# Nanobody design against a post-transcriptional regulator from *Vagococcus carniphilus*

Target sequence: MTKISRTKRWLLKSVVKDWLNNLASNGYQGVTENDVWEYLCEYRWKKSSPETIALIKEDIEKMTPNEFFDYQQMKAMMTNDCQNIDDLM

Starting nanobody, numbered sequentially like the target: QVQLQESGGGLVQAGGSLRLTCALSERTSGILELGWFRQPPGKEREFVASLATRSTIKHYTDSVKGRFTISRDNAENTLYLQMNSLKTEDTAVYYCAAAKRLAFSDIGKYDYWGQGTQVTVSS

Modelled complex:
Amino acid sequence: MTKISRTKRWLLKSVVKDWLNNLASNGYQGVTENDVWEYLCEYRWKKSSPETIALIKEDIEKMTPNEFFDYQQMKAMMTNDCQNIDDLM
Amino acid sequence: QVQLQESGGGLVQAGGSLRLTCALSERTSGILELGWFRQPPGKEREFVASLATRSTIKHYTDSVKGRFTISRDNAENTLYLQMNSLKTEDTAVYYCAAAKRLAFSDIGKYDYWGQGTQVTVSS
């Protein structure tokens, strides 16, 4: 699990917002900045993150909705296995 | 094996509102997404809206954004579609559907289907 400093998150806030705005323009709602940072830090950059702000920005800009949603599905299946009552239908 | 049953369809004038209800037979741990589809007269079944069951993520087709709202009530095991500002092109049989994976607009990923409820919007 890779951790990103608060300073880096602050500097990259607009890049993440732009990525989310594009997702919203395609009809998706309810995805937050924290969802994106969770995906980046706990999955995409699990072993290591890009070394510089410029490289991090480039990687976020290359991230596809499919990659992000594949992670969301994996997370949902793992939580379902823990039998959280709020997640049962 | 989840059973789905739609209700709330009917005849409504353009500009009006209607709320569709989909009752699910039981909770299942395997359902990750719920959705509404519709089949206009003489056309293929098309996506309307979907809701992820394990997050706040929702997805709408462009023609209904701002007019339709998908929601659910876990306590009553019920999915809703609130349809406002209805147009004659919204006339269709509406189906609710459930998927064991995130499906969004991908009709082929929905595993369980209701029998449909007719919505007719008159001018």

All structures and binding effects described here come from computed models of the complex, not from measurements.

## I57T

What happens when Ile57 in the binder's CDR2 becomes threonine?

Predicted affinity falls sharply. Ile57 rests against the target's Val31 and Phe69, whereas the mutant cannot be docked reliably. Threonine is smaller and carries a hydroxyl, which probably suits this hydrophobic patch poorly. The starting design remains the reference, the best design so far.

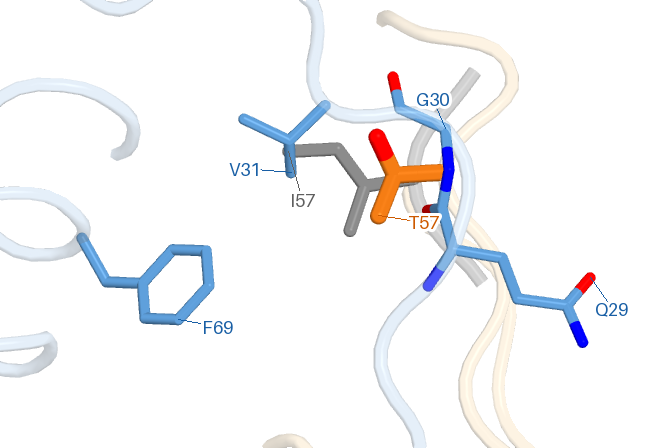
I57T laid onto the earlier design's pose near target Val31 and Phe69, with the old side chain gray, the new one orange and target residues blue. The close-ups each come from a single predicted structure, whose polar contacts are dashed; the description keeps to bonds found in a majority of the models.

## S29F/I57F/K58I

How does the binder fare with phenylalanines at 29 and 57 and isoleucine at 58?

Predicted affinity hardly moves, so the reference stays. Phe57 keeps the contacts with target Val31 and Phe69 and also reaches Gly30, Asp35, Phe68 and Gln72. Ile58 retains the main-chain hydrogen bond to target Gln29, while CDR1 position 29 loses its faint contact with target Asn80. The swaps could each be neutral, or could offset one another.

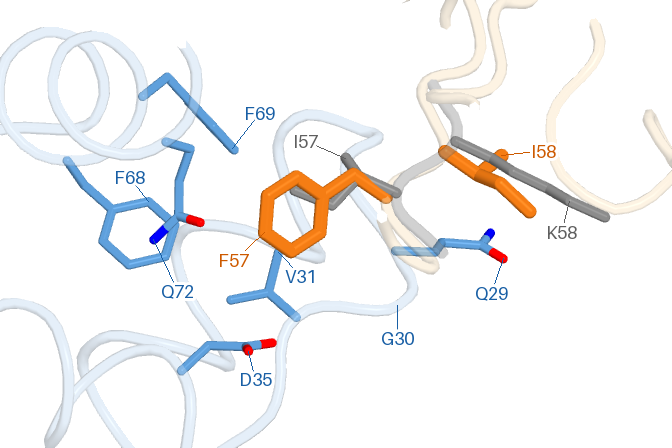
I57F and K58I beside target Gln29, Val31 and Phe69.

## S105G

Does it matter if CDR3's Ser105 becomes glycine?

Yes, predicted affinity falls, and the swap is dropped. Ser105 has no lasting contact with the target, yet the mutant has no dependable binding pose. Contacts do not explain this, though glycine may loosen the loop that positions the binder's Phe104.

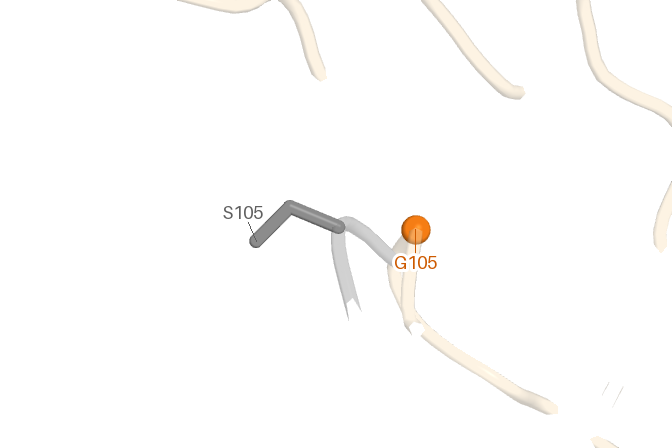
S105G, with no target residue near enough to draw.

## T56R/K58Y/H59M

What comes of placing arginine, tyrosine and methionine along CDR2?

Predicted affinity rises, and this mutant becomes the reference. Tyr58 keeps the backbone hydrogen bond to target Gln29 and adds packing against Gln29 and Gly30, plausibly because a flat ring lies well on a loop where glycine leaves the main chain exposed. Met59 covers target Gly27 and Tyr28, as histidine did.

Some contacts disappear. Arg56 only grazes the target, giving up threonine's hydrogen bond to the Gly30 backbone, and the binder's framework Tyr60 lets go of target Gly27 and Gln29. The gain belongs to the three swaps together.

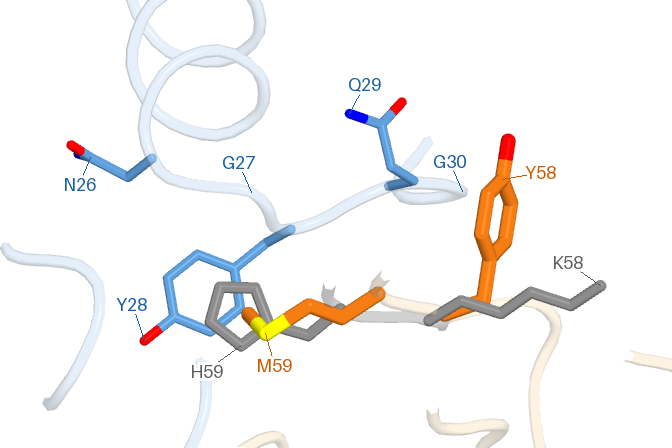
K58Y and H59M along the target stretch from Asn26 to Gly30.

## Y58V/F104L

What if two binder aromatics, Tyr58 and CDR3's Phe104, become valine and leucine?

The result is a steep fall in predicted affinity, and neither swap is kept. The mutant has no credible pose. In the reference, Tyr58 lies on target Gln29 and Gly30, and Phe104 on target Tyr28 and Phe69. Smaller side chains may leave both surfaces underfilled, but the pair cannot show which matters more.

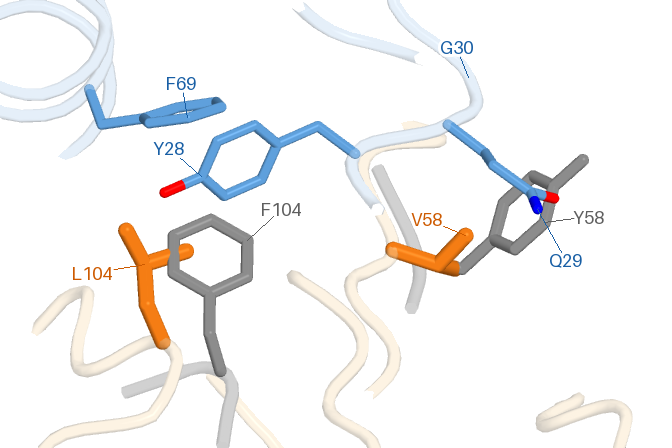
Y58V and F104L with target Tyr28, Gln29, Gly30 and Phe69.

## Y58I

How does isoleucine compare with tyrosine at binder position 58?

Predicted affinity falls, so tyrosine stays. The backbone bond to target Gln29 survives, but the packing on Gln29 and Gly30 goes. The binder's Tyr60 recovers its hydrogen bond to target Gly27 and its contact with Gln29, apparently without making up the loss. This single swap suggests that the ring itself contributes.

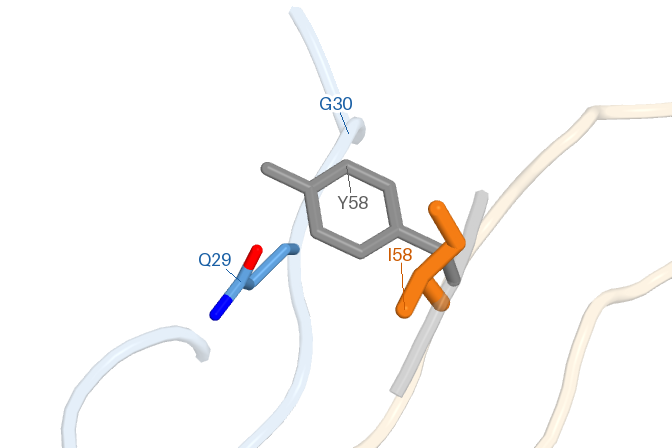
Y58I next to target Gln29 and Gly30.

## T28S/L32Y/R54K

What do serine and tyrosine in CDR1 do alongside lysine in CDR2?

They leave predicted affinity about level, and the reference is unchanged. Binder position 28 makes no steady contact either way. Tyr32 adds target Gln73 to leucine's contacts with Ala76 and Met77. Lys54 still touches target Ala76 and hydrogen-bonds to Asn80, but loses arginine's packing on Thr79 and Asn80 and its bond to the Thr79 backbone. The binder's Leu102 also parts from target Gln72. Gains and losses may cancel.

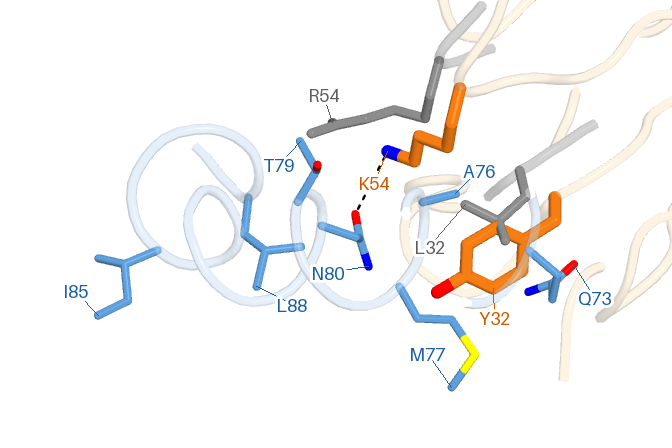
R54K and L32Y near target Gln73, Ala76, Met77, Thr79 and Asn80.

## S29P/R54Q

And if the binder takes proline at 29 and glutamine at 54?

Again predicted affinity holds steady, and the swaps are left behind. Pro29, like serine, has no persistent partner. Gln54 keeps the same contacts as lysine did, touching target Ala76 and hydrogen-bonding to Asn80. A positive charge therefore seems unnecessary here.

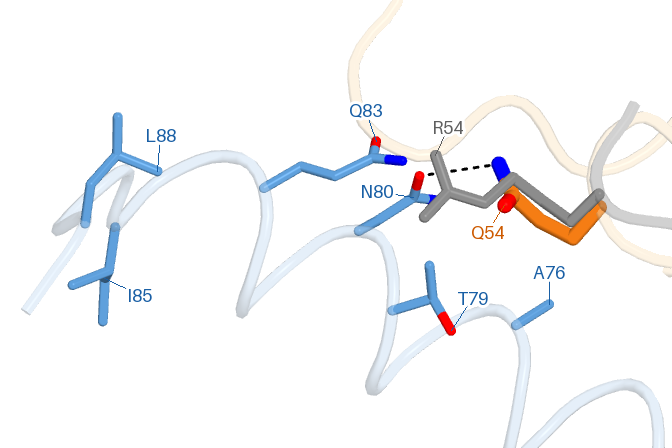
R54Q beside target Ala76, Thr79 and Asn80.

## F104V

What is the effect of valine in place of the binder's Phe104?

Predicted affinity falls a long way, and Phe104 is retained. Its ring sits against target Tyr28 and Phe69, and with valine no convincing pose emerges. A short, branched side chain probably cannot span these two aromatics, which also fits the earlier mutant carrying Leu104.

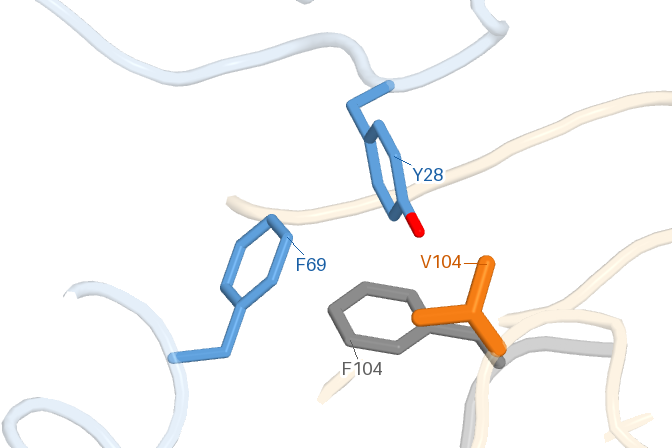
F104V facing target Tyr28 and Phe69.

## Y58L/L102F

How does leucine at CDR2 position 58 combine with phenylalanine at CDR3 position 102?

There is no clear change in predicted affinity, so the reference stands. Leu58 keeps only the backbone bond to target Gln29, and the binder's Tyr60 contacts return. Phe102 preserves leucine's packing on target Gln72 and Gln73 and its main-chain bond to Gln73, and adds Phe69. That may compensate for the missing tyrosine, although a shift in the pose makes the reading uncertain.

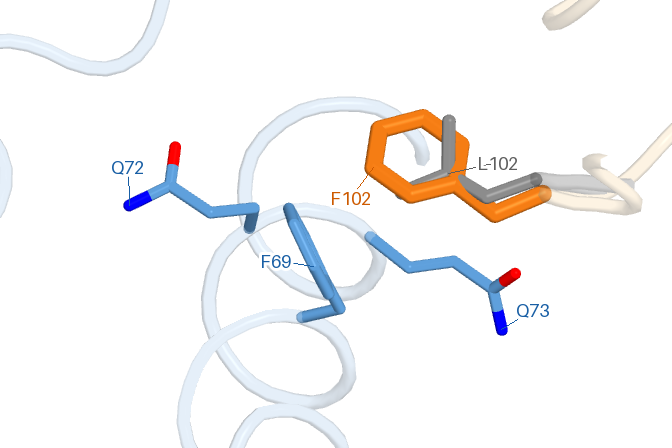
L102F against target Phe69, Gln72 and Gln73.

## E33A/R101L

What follows when CDR1's Glu33 becomes alanine and CDR3's Arg101 becomes leucine?

Predicted affinity rises, making this the new reference. Leu101 settles against target Gln73, which arginine only brushed, perhaps because a compact nonpolar group fits better along the glutamine's methylenes. Binder position 33 has no steady target contact before or after, but an indirect contribution cannot be excluded.

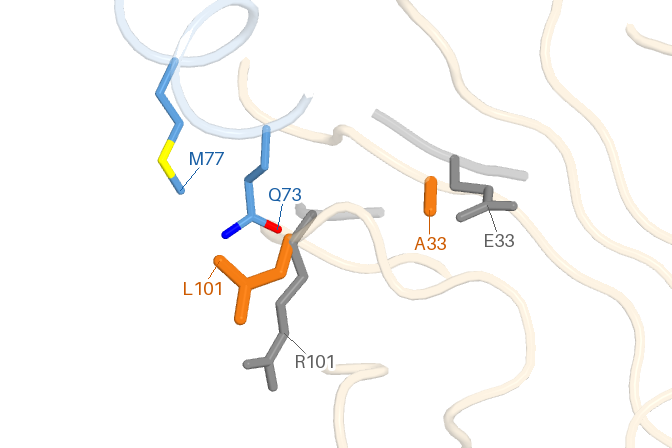
R101L and E33A with target Gln73 and Met77.

## I57F

What does phenylalanine at binder position 57 do as a lone swap?

It brings a large rise in predicted affinity and is carried forward into the reference. The ring keeps isoleucine's contacts with target Val31 and Phe69 and extends to Gly30 and Gln72. The binder's Leu102 now meets target Phe69 too. Phenylalanine seems to fill the space between the target's loop and helix more completely. Its earlier appearance in S29F/I57F/K58I showed no such benefit, possibly because of the accompanying swaps or the different background.

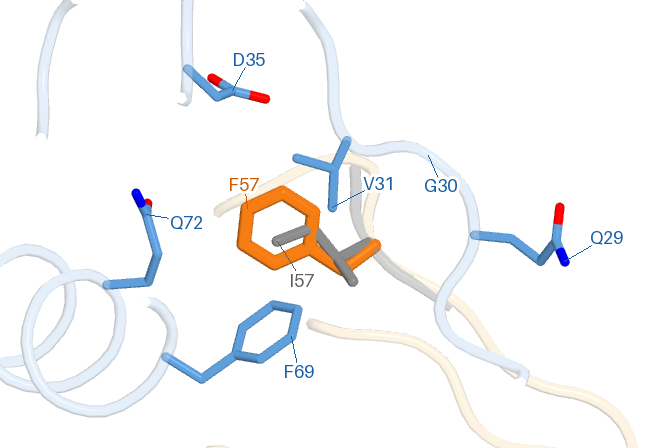
I57F among target Gly30, Val31, Phe69 and Gln72.

## R56N/Y58I

Where do asparagine at 56 and isoleucine at 58 take the binder?

Predicted affinity falls, and both are discarded. Asn56 skims target Gln29 and Gly30 just as arginine does, while Ile58 again lacks tyrosine's packing there. Elsewhere the binder's Tyr60 regains its contacts, Phe57 touches target Asp35, and Leu32 loses target Met77. The decline matches Y58I alone, so the missing ring is the likelier cause.

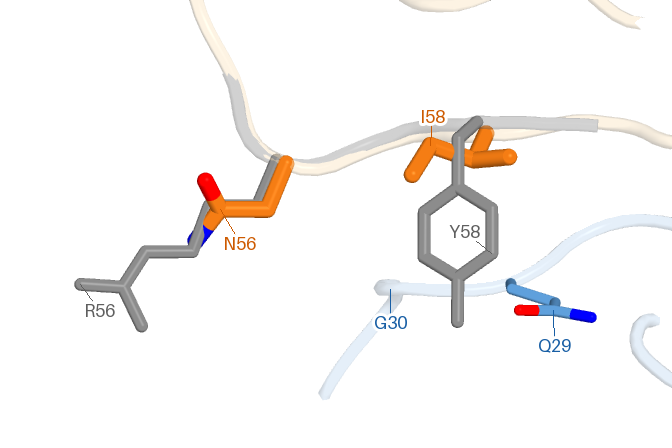
Y58I and R56N near target Gln29 and Gly30.

## R56L/F57H

What about leucine at 56 with histidine at 57 in CDR2?

Predicted affinity falls heavily, leaving the reference in place. Leu56 remains at the fringe of the interface. His57 still contacts target Val31, Phe69 and Gln72 and gains a hydrogen bond to Asp35, but no longer covers Gly30. A smaller, polar ring probably suits this largely nonpolar site badly, echoing Thr57, though Leu56 may share the responsibility.

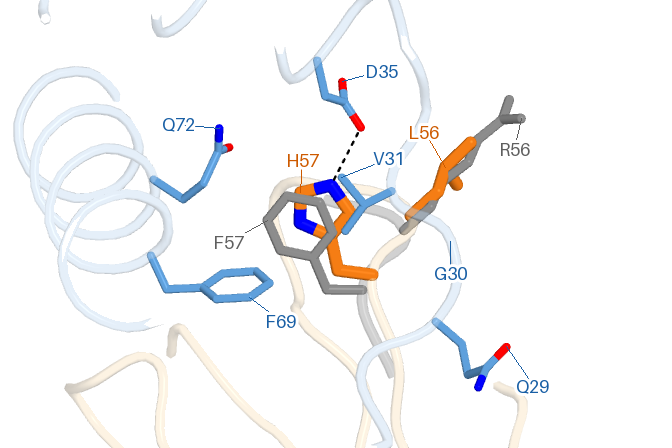
F57H and R56L with target Gly30, Val31, Asp35 and Phe69.

## F57W

How does tryptophan perform at binder position 57?

With it, predicted affinity falls, so Phe57 stays. Trp57 keeps all of phenylalanine's partners, adds target Phe68 and Asp35, and hydrogen-bonds to Asp35. The contacts alone do not account for the loss. The larger ring may crowd the site, or burying the aspartate may cost more than the bond returns.

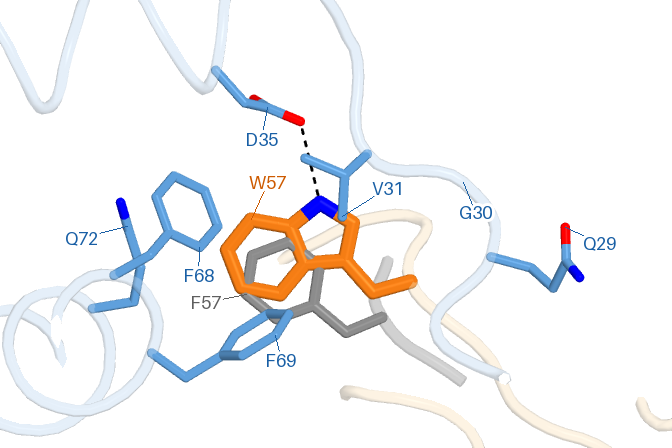
F57W among target Val31, Asp35, Phe68 and Phe69.

## L102Q

What happens with glutamine in place of CDR3's Leu102?

Predicted affinity falls, and the swap is not adopted. Gln102 keeps its packing and main-chain bond with target Gln73, but trades leucine's packing on target Phe69 for a hydrogen bond to that residue's backbone, and the pose moves. Nonpolar contact seems worth more here, consistent with Phe102 being tolerated earlier.

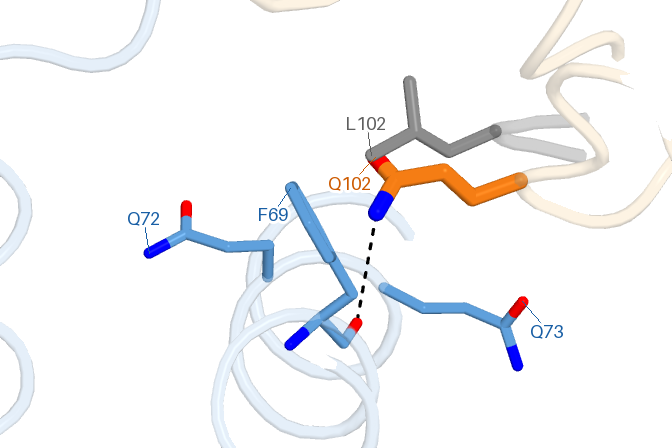
L102Q beside target Phe69, Gln72 and Gln73.

## The best design and what the target wants

The best design carries E33A/T56R/I57F/K58Y/H59M/R101L. Its predicted affinity is far above that of the start, and its interface is modelled with confidence.

Final sequence: QVQLQESGGGLVQAGGSLRLTCALSERTSGILALGWFRQPPGKEREFVASLATRSRFYMYTDSVKGRFTISRDNAENTLYLQMNSLKTEDTAVYYCAAAKLLAFSDIGKYDYWGQGTQVTVSS

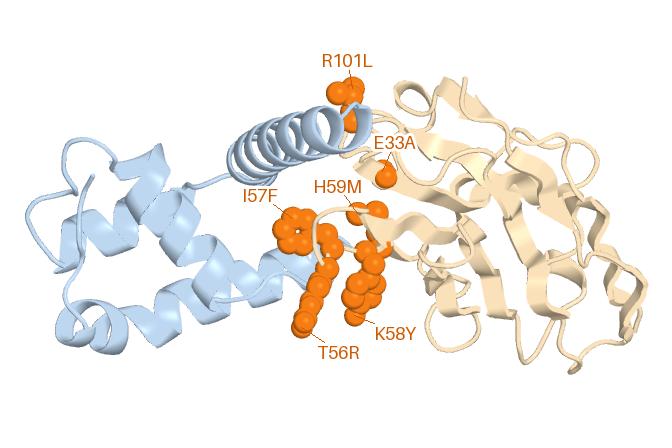
The whole final complex, with the target pale blue, the binder pale orange and side chains that differ from the start as orange spheres.

The predictions favor a binder that surrounds target Phe69 with nonpolar side chains. Phenylalanine is the preferred residue at binder position 57, where it also covers target Gly30, Val31 and Gln72. The binder's Phe104 bridges target Phe69 and Tyr28, and Leu102 packs on Phe69 and Gln73, with Leu101 adding to the Gln73 contact.

Along the target's Gly27 to Gly30 loop, the models favor tyrosine at binder position 58, combining a backbone hydrogen bond with ring packing, beside Met59. Toward target Ala76, Met77 and Asn80 they appear more permissive, accepting leucine or tyrosine at binder position 32 and arginine, lysine or glutamine at 54.

The predictions argue against polar residues at binder positions 57 and 102, tryptophan at 57, smaller aliphatic replacements for Tyr58 or Phe104, and glycine at 105. Around target Phe69, they reward a well-fitted hydrophobic side chain more than an extra hydrogen bond.